# Fitting a Minibinder to a BLUF Domain

A valine on a β strand, offering both its side chain and its backbone to a partner, marks this site on a BLUF domain-containing protein from unclassified Bacteroidota.

Target: MIHLVYTSTAVDKMDDDALDQILREAHERNERRNVTGMLLYRDGTFLQVLEGDDEDVLHVYDLIKGDERHRGLVNVLQEPIGERSFSDWKMSFRRVEDADLKAAPEGYSRFMENGFDGDAFEDEPNHALEILSYFREE

Starting minibinder, 72 residues: KKRKKKIIRILKRLQIAIAFNQKGEEIDEEKVFIKADYFMKNPDDFKEFAKQAKDNPIFNFLKKILKKVIKQ

Predicted structure:
Amino acid sequence: MIHLVYTSTAVDKMDDDALDQILREAHERNERRNVTGMLLYRDGTFLQVLEGDDEDVLHVYDLIKGDERHRGLVNVLQEPIGERSFSDWKMSFRRVEDADLKAAPEGYSRFMENGFDGDAFEDEPNHALEILSYFREE
Amino acid sequence: KKRKKKIIRILKRLQIAIAFNQKGEEIDEEKVFIKADYFMKNPDDFKEFAKQAKDNPIFNFLKKILKKVIKQ
């Protein structure tokens, strides 16, 4: 089992309706392959964590590479993990502005509500969780 | 700890990828990783590199994060 973190740039800046469409598509696609994780968006930049079996994560990543709604996709972290950090989380998350956390769409991550202090995290949080916590602070 | 250095390296990879992407330059994951390792050893050169993305909000947000991580 691995996690993979990537960043990319939206071709056009995304409004809430466009983000909701992306999240619905990602949720349906990734659920079939037991791929979980979190997607962040801010000011035209995507940051995503994918978790699952090696083959399934890499397959989903290949599909994401072909999505014309973004460009400049770069894998910045890929490493083995012992267990999932987002097992209760659907592949449905958006961070637009700090004020929008209260009105998060379906599939809102337990991480964004609880942070590192919540019950949703392991004793030793992985590098993906640490990166995501810094997005939360700003 | 070694964990702190790894987080700094990953954050630099993100900044480098965003800067190349904003400029429309060719993006090569190997190049991003090599540059991140170089800038870990050469912080003044990273400061010069960072000027090319000074107006990008996500780049500047990552810069704030890096300052916090380095201070820990």

That valine is target Val76. Binder helices 1 and 2 meet its strand, while helix 4 covers target Tyr134 and Phe135. All structures and changes in binding described here are computed, not measured. Replaced residues always belong to the binder, and each round is judged against the incumbent, the best design so far.

## Round 1

Valine goes in place of Phe61, which rests against target Tyr134 and Phe135, and glutamate in place of Lys5, which has no steady partner. The binder is predicted to bind better and becomes the incumbent. Val61 meets target Phe135 and Glu138, and binder Lys68 gains a salt bridge to Glu138, perhaps helped by removal of the bulky ring.

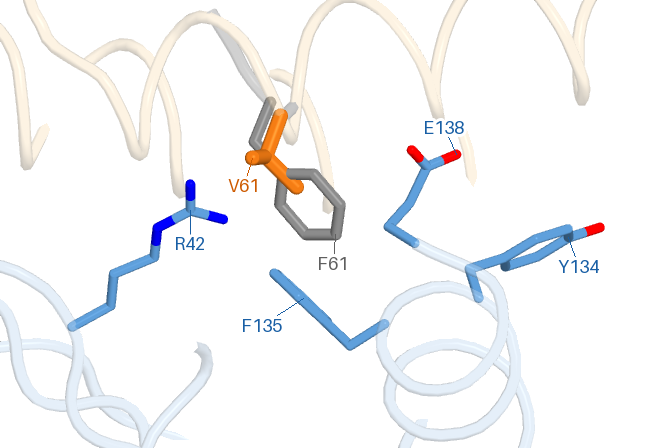
Valine in place of Phe61 near target Tyr134, Phe135 and Glu138, with the old side chain gray, the new orange and the target blue. The close-ups each come from a single predicted structure, whose polar contacts are dashed; some don't hold up in repeat predictions, and the text doesn't count them.

## Round 2

Histidine goes in place of Arg3, which contacts target Pro125 and Glu130, and aspartate in place of Glu29, which contacts target Tyr61, Val74 and Asn75. The pair is predicted to enhance affinity and is kept. His3 hydrogen-bonds to Glu130, and Asp29 retains a bond to the Asn75 backbone. Shorter side chains may cost less to immobilize.

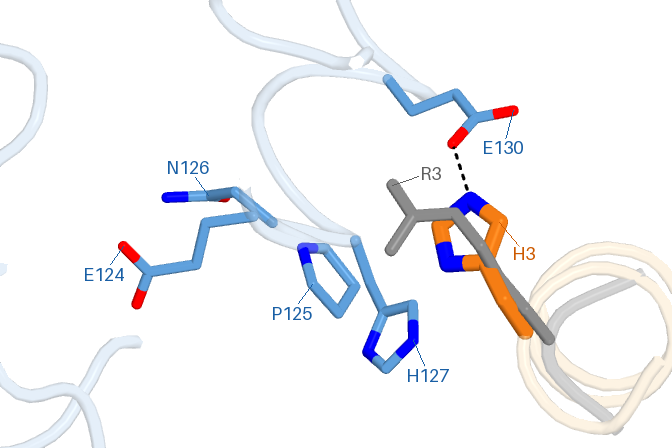
Histidine in place of Arg3 near target Pro125, His127 and Glu130.

## Round 3

Aspartate goes in place of Asn21, which hydrogen-bonds to target Thr9, Arg71 and Gly72, and tyrosine in place of Leu62, which touches target Phe135. There is reason to expect far weaker binding, so both are dropped. No reliable complex emerges; burying a charge or a hydroxyl could be responsible.

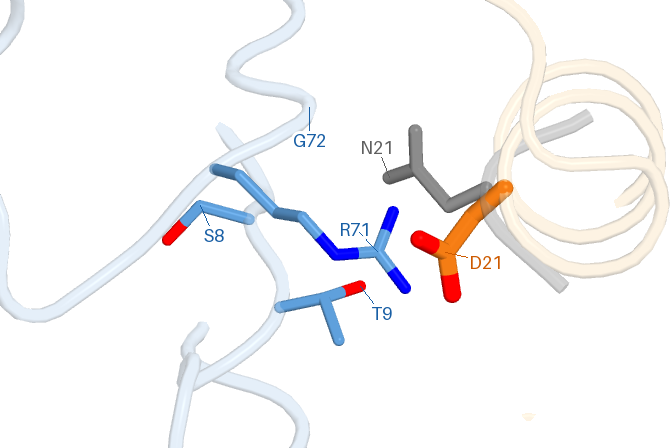
Aspartate in place of Asn21, overlaid on the earlier pose near target Thr9, Arg71 and Gly72.

## Round 4

Tyrosine goes in place of Leu14, which touches target Thr7 and Val76. Helix 2 takes phenylalanine in place of Asp29 and isoleucine in place of Val32, partners of target Asn75 and Val74 respectively. Phenylalanine also replaces Lys64, which grazes target Glu138. The binder is expected to bind far less tightly and is discarded. With no dependable pose, crowding by the new rings is only a guess.

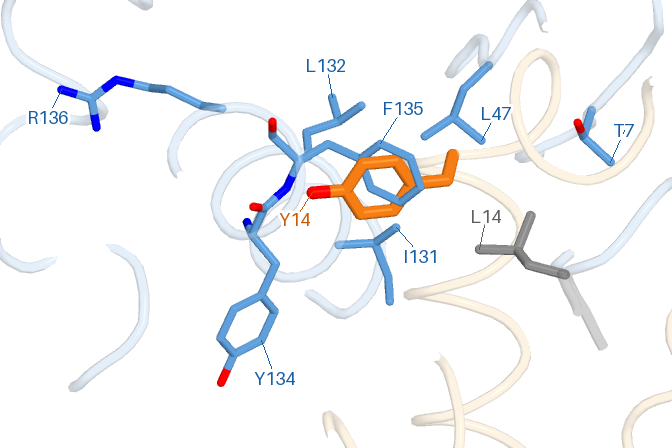
Tyrosine in place of Leu14, overlaid on the earlier pose near target Thr7, Leu47 and Phe135.

## Round 5

Histidine goes in place of Phe33, which touches target Val76, and valine in place of Ile58, which touches target Arg42, Asp43 and Thr45. Predicted affinity is gained, and both carry forward. Val58 keeps Arg42 and Thr45, while His33 hydrogen-bonds to the target Asn75 backbone. A polar ring may suit the exposed strand.

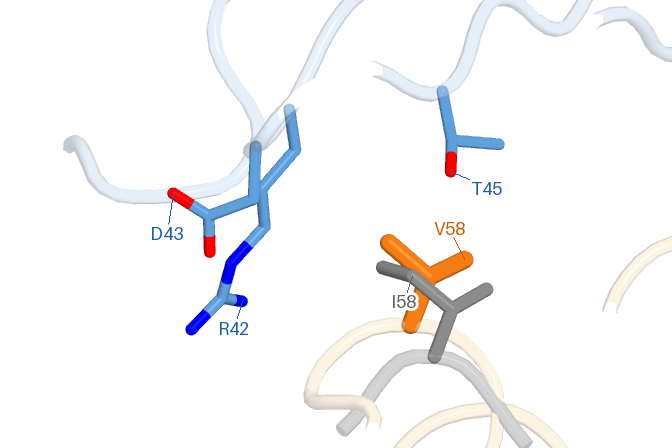
Valine in place of Ile58 near target Arg42, Asp43 and Thr45.

## Round 6

Proline goes in place of Lys6, salt-bridged to target Glu79, and threonine in place of Ile10, which touches target Leu77, His127 and Ile131. Lysine replaces Ile65, which touches target Tyr134, Phe135 and Glu138, and aspartate replaces the unengaged loop residue Glu26. The modelled binder plausibly binds better and becomes the incumbent. The Glu79 bridge disappears, but Thr10 hydrogen-bonds to the target Val76 backbone and Lys65 pairs with target Glu137, possibly outweighing that loss.

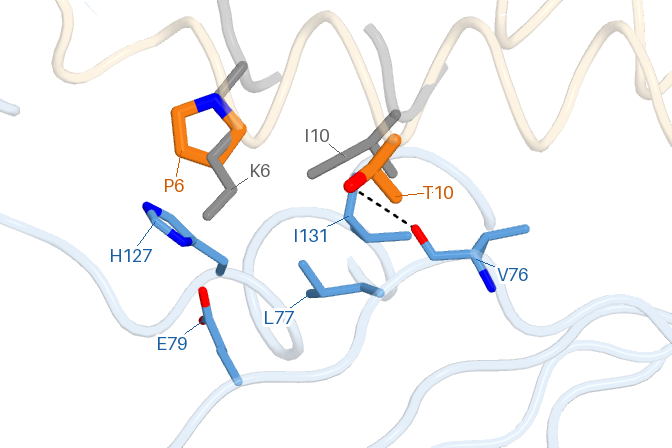
Threonine in place of Ile10 and proline in place of Lys6 near target Val76, Glu79 and His127.

## Round 7

Isoleucine goes in place of Leu14, seated on target Thr7, Leu47 and Val76, and valine in place of Ile27, which brushes target Val74. The pair is predicted to roughly preserve affinity, so the incumbent stays. Ile14 loses Thr7 while Val27 settles against target Gly72 and Val74, perhaps an even trade.

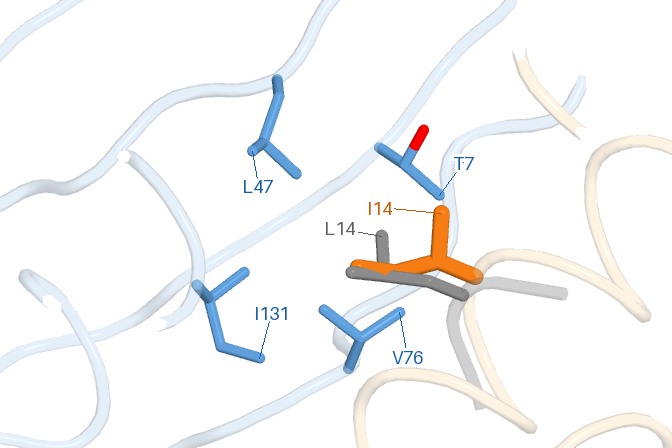
Isoleucine in place of Leu14 near target Thr7, Leu47 and Val76.

## Round 8

Lysine goes in place of both Pro6, which touches target His127, and the unengaged Glu30. Leucine replaces Val69, which touches target Tyr134. Weaker binding is expected, and the set is dropped. Lys6 regains target Glu79 and Leu69 keeps Tyr134, but binder Thr10 loses its hydrogen bond. The contacts identify no clear cause.

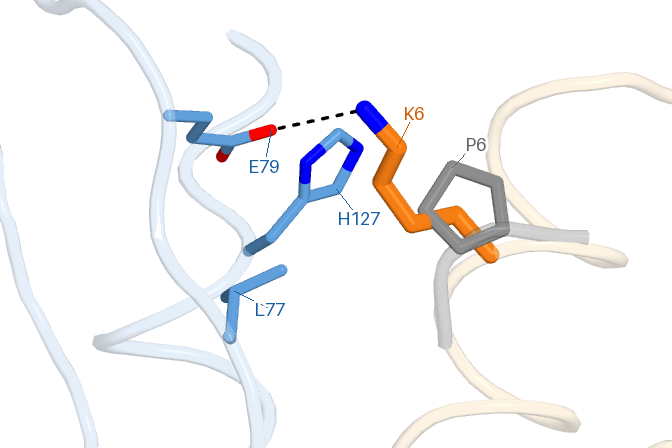
Lysine in place of Pro6 near target Leu77, Glu79 and His127.

## Round 9

Isoleucine again goes in place of Leu14, on target Thr7, Leu47 and Val76, now with phenylalanine in place of Leu62, which skims target Phe135. The binder is expected to bind about as tightly, and neither is kept. Phe62 reaches target Tyr134 and Phe135, Ile14 trades Leu47 for target Ile131, and binder Ile18 leaves target Thr45. Gains and losses may cancel.

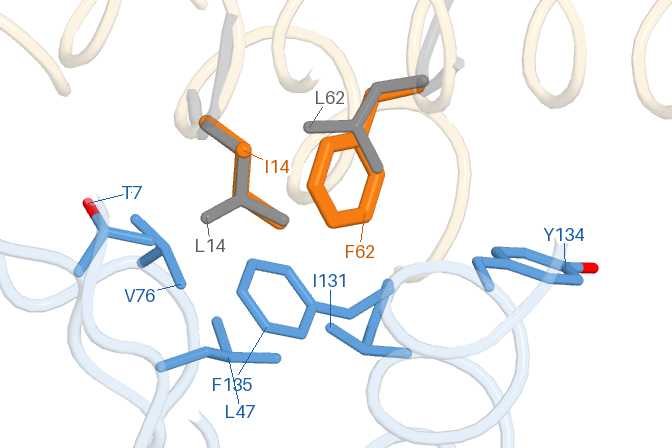
Isoleucine in place of Leu14 and phenylalanine in place of Leu62 near target Val76, Ile131 and Phe135.

## Round 10

Lysine goes in place of Pro6, beside target His127, with serine in place of Lys1 and leucine in place of Gln52, both without steady partners. Computed affinity rises, making this the incumbent. Lys6 bridges to target Glu79, binder His3 bonds to His127, and binder Thr10 loses its hydrogen bond. Round 8 shows these same changes, so the accompanying replacements probably account for the difference, in ways the contacts do not explain.

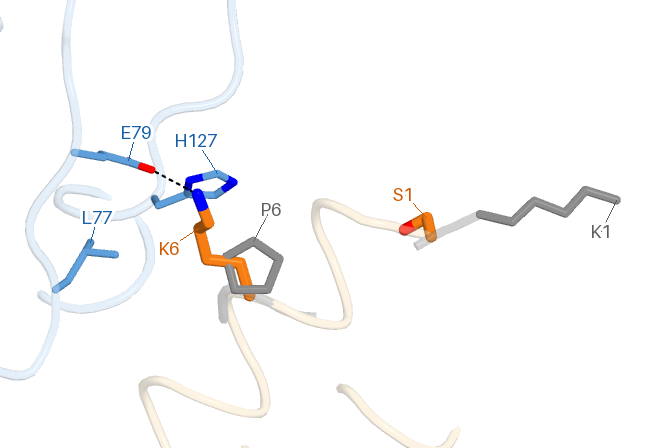
Lysine in place of Pro6 and serine in place of Lys1, with target Leu77, Glu79 and His127.

## Round 11

Phenylalanine goes in place of Leu14, on target Thr7, Leu47 and Val76, and lysine in place of Asn21, bonded to target Thr9, Arg71 and Gly72. The pair is predicted to reduce affinity greatly and is rejected. Phe14 spreads to target Thr45, Ile131 and Phe135 but leaves Val76, and Lys21 loses Thr9 and Arg71. Excess bulk or a poorly accommodated charge may be the cause.

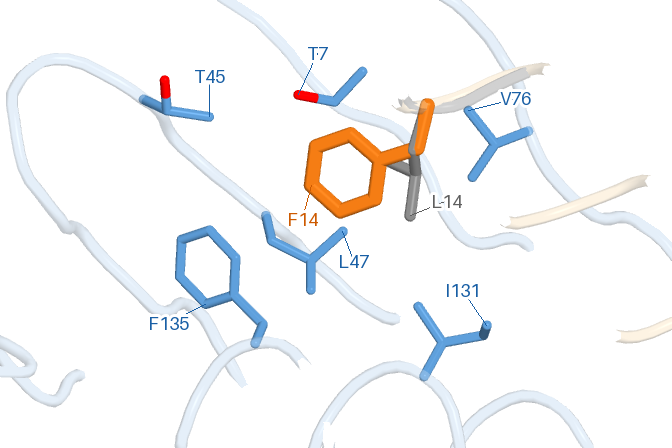
Phenylalanine in place of Leu14 near target Thr45, Leu47 and Phe135.

## Round 12

Leucine goes in place of Thr10, which touches target Val76 and Ile131, and glutamine in place of Asn21, bonded as before. There is reason to expect weaker binding, and the incumbent stands. Gln21 keeps asparagine's hydrogen bonds, while Leu10 leaves Val76 for target Leu77 and His127. Neighboring binder residues lose packing, suggesting that the larger side chains nudge helix 1.

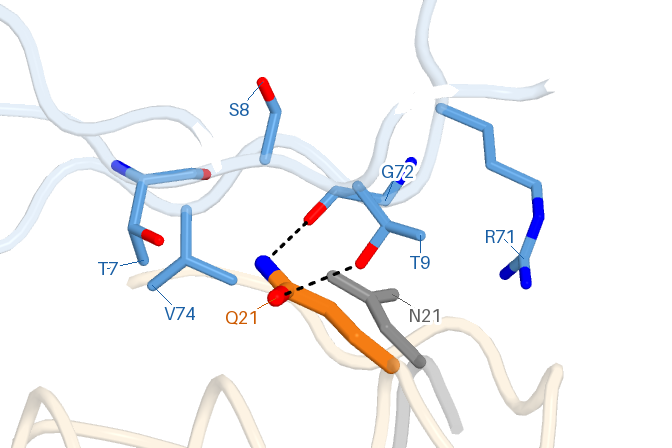
Glutamine in place of Asn21 near target Thr7, Thr9 and Gly72.

## Round 13

Isoleucine goes in place of the same hydrogen-bonded Asn21, and asparagine in place of Val61, which grazes target Arg42, Tyr134 and Glu137. The binder is expected to hold about as tightly, and the incumbent remains. Ile21 rests on target Thr9 and Gly72 without hydrogen bonds, while Asn61 bonds to the backbones of Tyr134 and Glu137. Either the bonds at position 21 are dispensable or the new ones compensate.

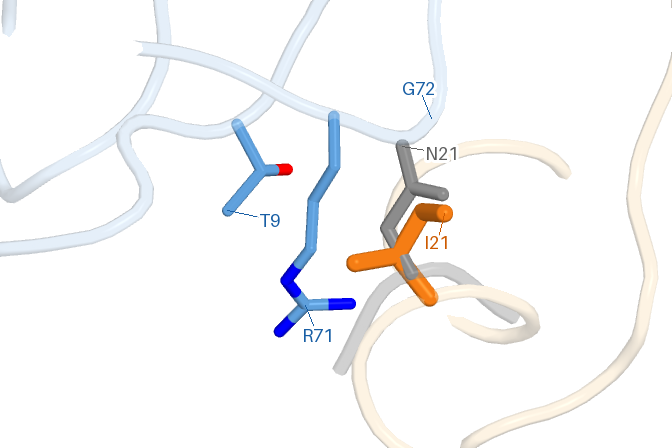
Isoleucine in place of Asn21 near target Thr9, Arg71 and Gly72.

## Round 14

Phenylalanine goes in place of Arg13, which hydrogen-bonds to the target Val76 backbone, and leucine in place of Lys65, salt-bridged to target Glu137. Much predicted affinity is lost, and both are dropped. The binder finds no convincing position, perhaps because neither new side chain can supply those polar links.

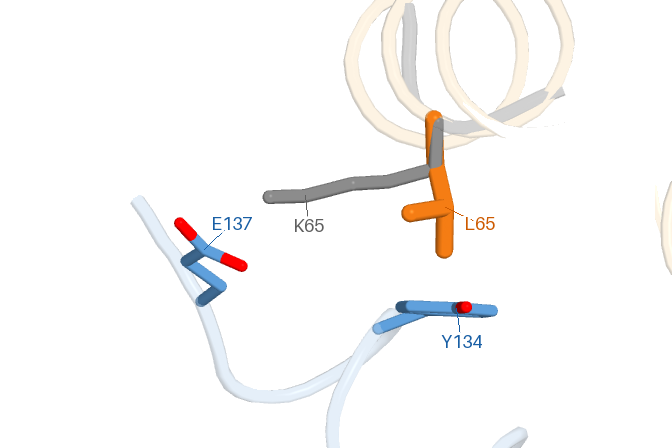
Leucine in place of Lys65, overlaid on the earlier pose near target Tyr134 and Glu137.

## Round 15

Alanine goes in place of Arg13 and tyrosine in place of Lys65, again changing the partners of target Val76 and Glu137. The modelled binder plausibly binds far worse and is discarded. It docks differently, with Ala13 still on Val76 but Tyr65 against the target's His3, Val49, Ser85 and Phe86. One or both original residues may help set the orientation.

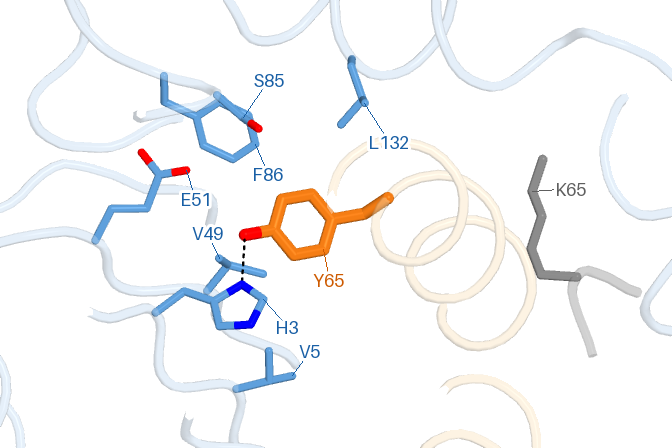
Tyrosine in place of Lys65 near target His3, Val49 and Phe86, with the old binder overlaid on the new pose.

## Round 16

Glutamate goes in place of Lys6, paired with target Glu79, and leucine in place of Ile18, on target Thr45. Leucine replaces Arg13 and arginine replaces His33, which bond to the backbones of target Val76 and Asn75 respectively. The set is predicted to reduce affinity sharply and is rejected. No trustworthy pose results; repulsion from Glu79 and loss of the Arg13 bond are both candidates.

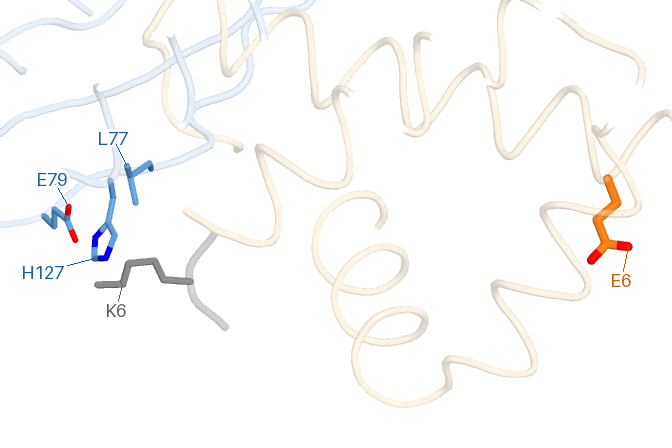
Glutamate in place of Lys6, overlaid on the earlier pose near target Leu77, Glu79 and His127.

## Round 17

Tyrosine goes in place of Asp29, which touches target Val74 and bonds to the target Asn75 backbone, and histidine in place of Pro57, which brushes target Asp43. Weaker binding is expected, and neither is kept. His57 makes only glancing contact, and Tyr29 touches Asn75 without the hydrogen bond, which may loosen the hold on the strand.

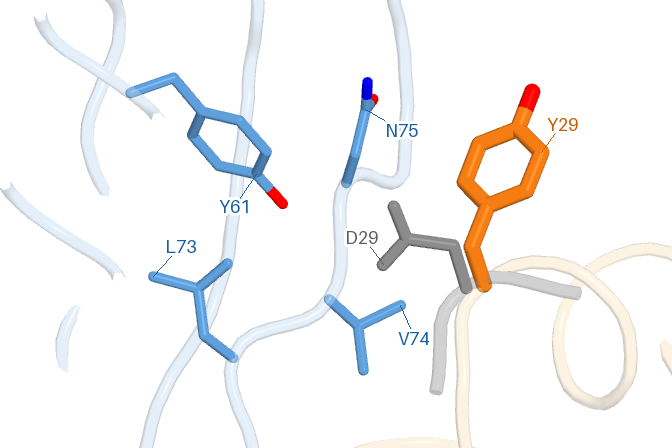
Tyrosine in place of Asp29 near target Tyr61, Val74 and Asn75.

## What the target wants

The best design comes from round 10 and also builds on rounds 1, 2, 5 and 6. It is predicted to bind far better than the start, through a confidently modelled interface.

Final design: SKHKEKIIRTLKRLQIAIAFNQKGEDIDDEKVHIKADYFMKNPDDFKEFAKLAKDNPVFNVLKKKLKKVIKQ

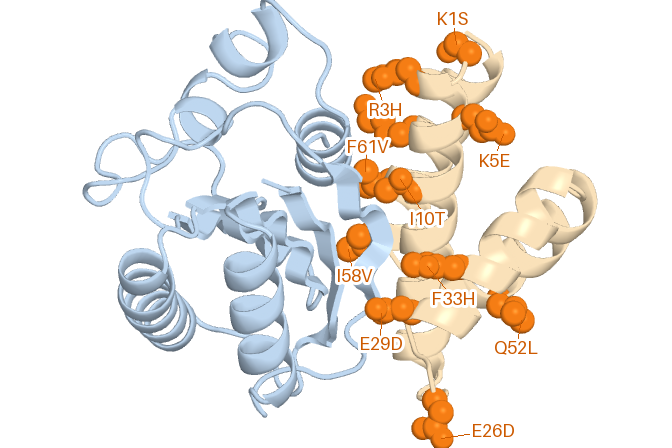
The final complex, with the target pale blue, the binder pale orange and side chains that differ from the start as orange spheres.

Because replacements always come in groups, the preference at each position is an inference. The predictions favor moderate aliphatic side chains along binder helix 1: Ile7 and Leu11 on target Ile131, Leu14 on target Leu47 and Val76, and Ile18 on target Thr45. On helix 4, compact Val58 and Val69 meet target Phe135 and Tyr134.

Around this core, they favor hydrogen bonds from binder Arg13, Asn21, Asp29 and His33 to the target backbone from Gly72 to Val76. Binder His3, Lys6 and Lys65 complement target Glu130, Glu79 and Glu137 respectively. The predictions disfavor combinations that put aromatic rings at binder position 14 or 29, place a charged or longer residue at 21, or exchange Arg13 and Lys65 for uncharged side chains.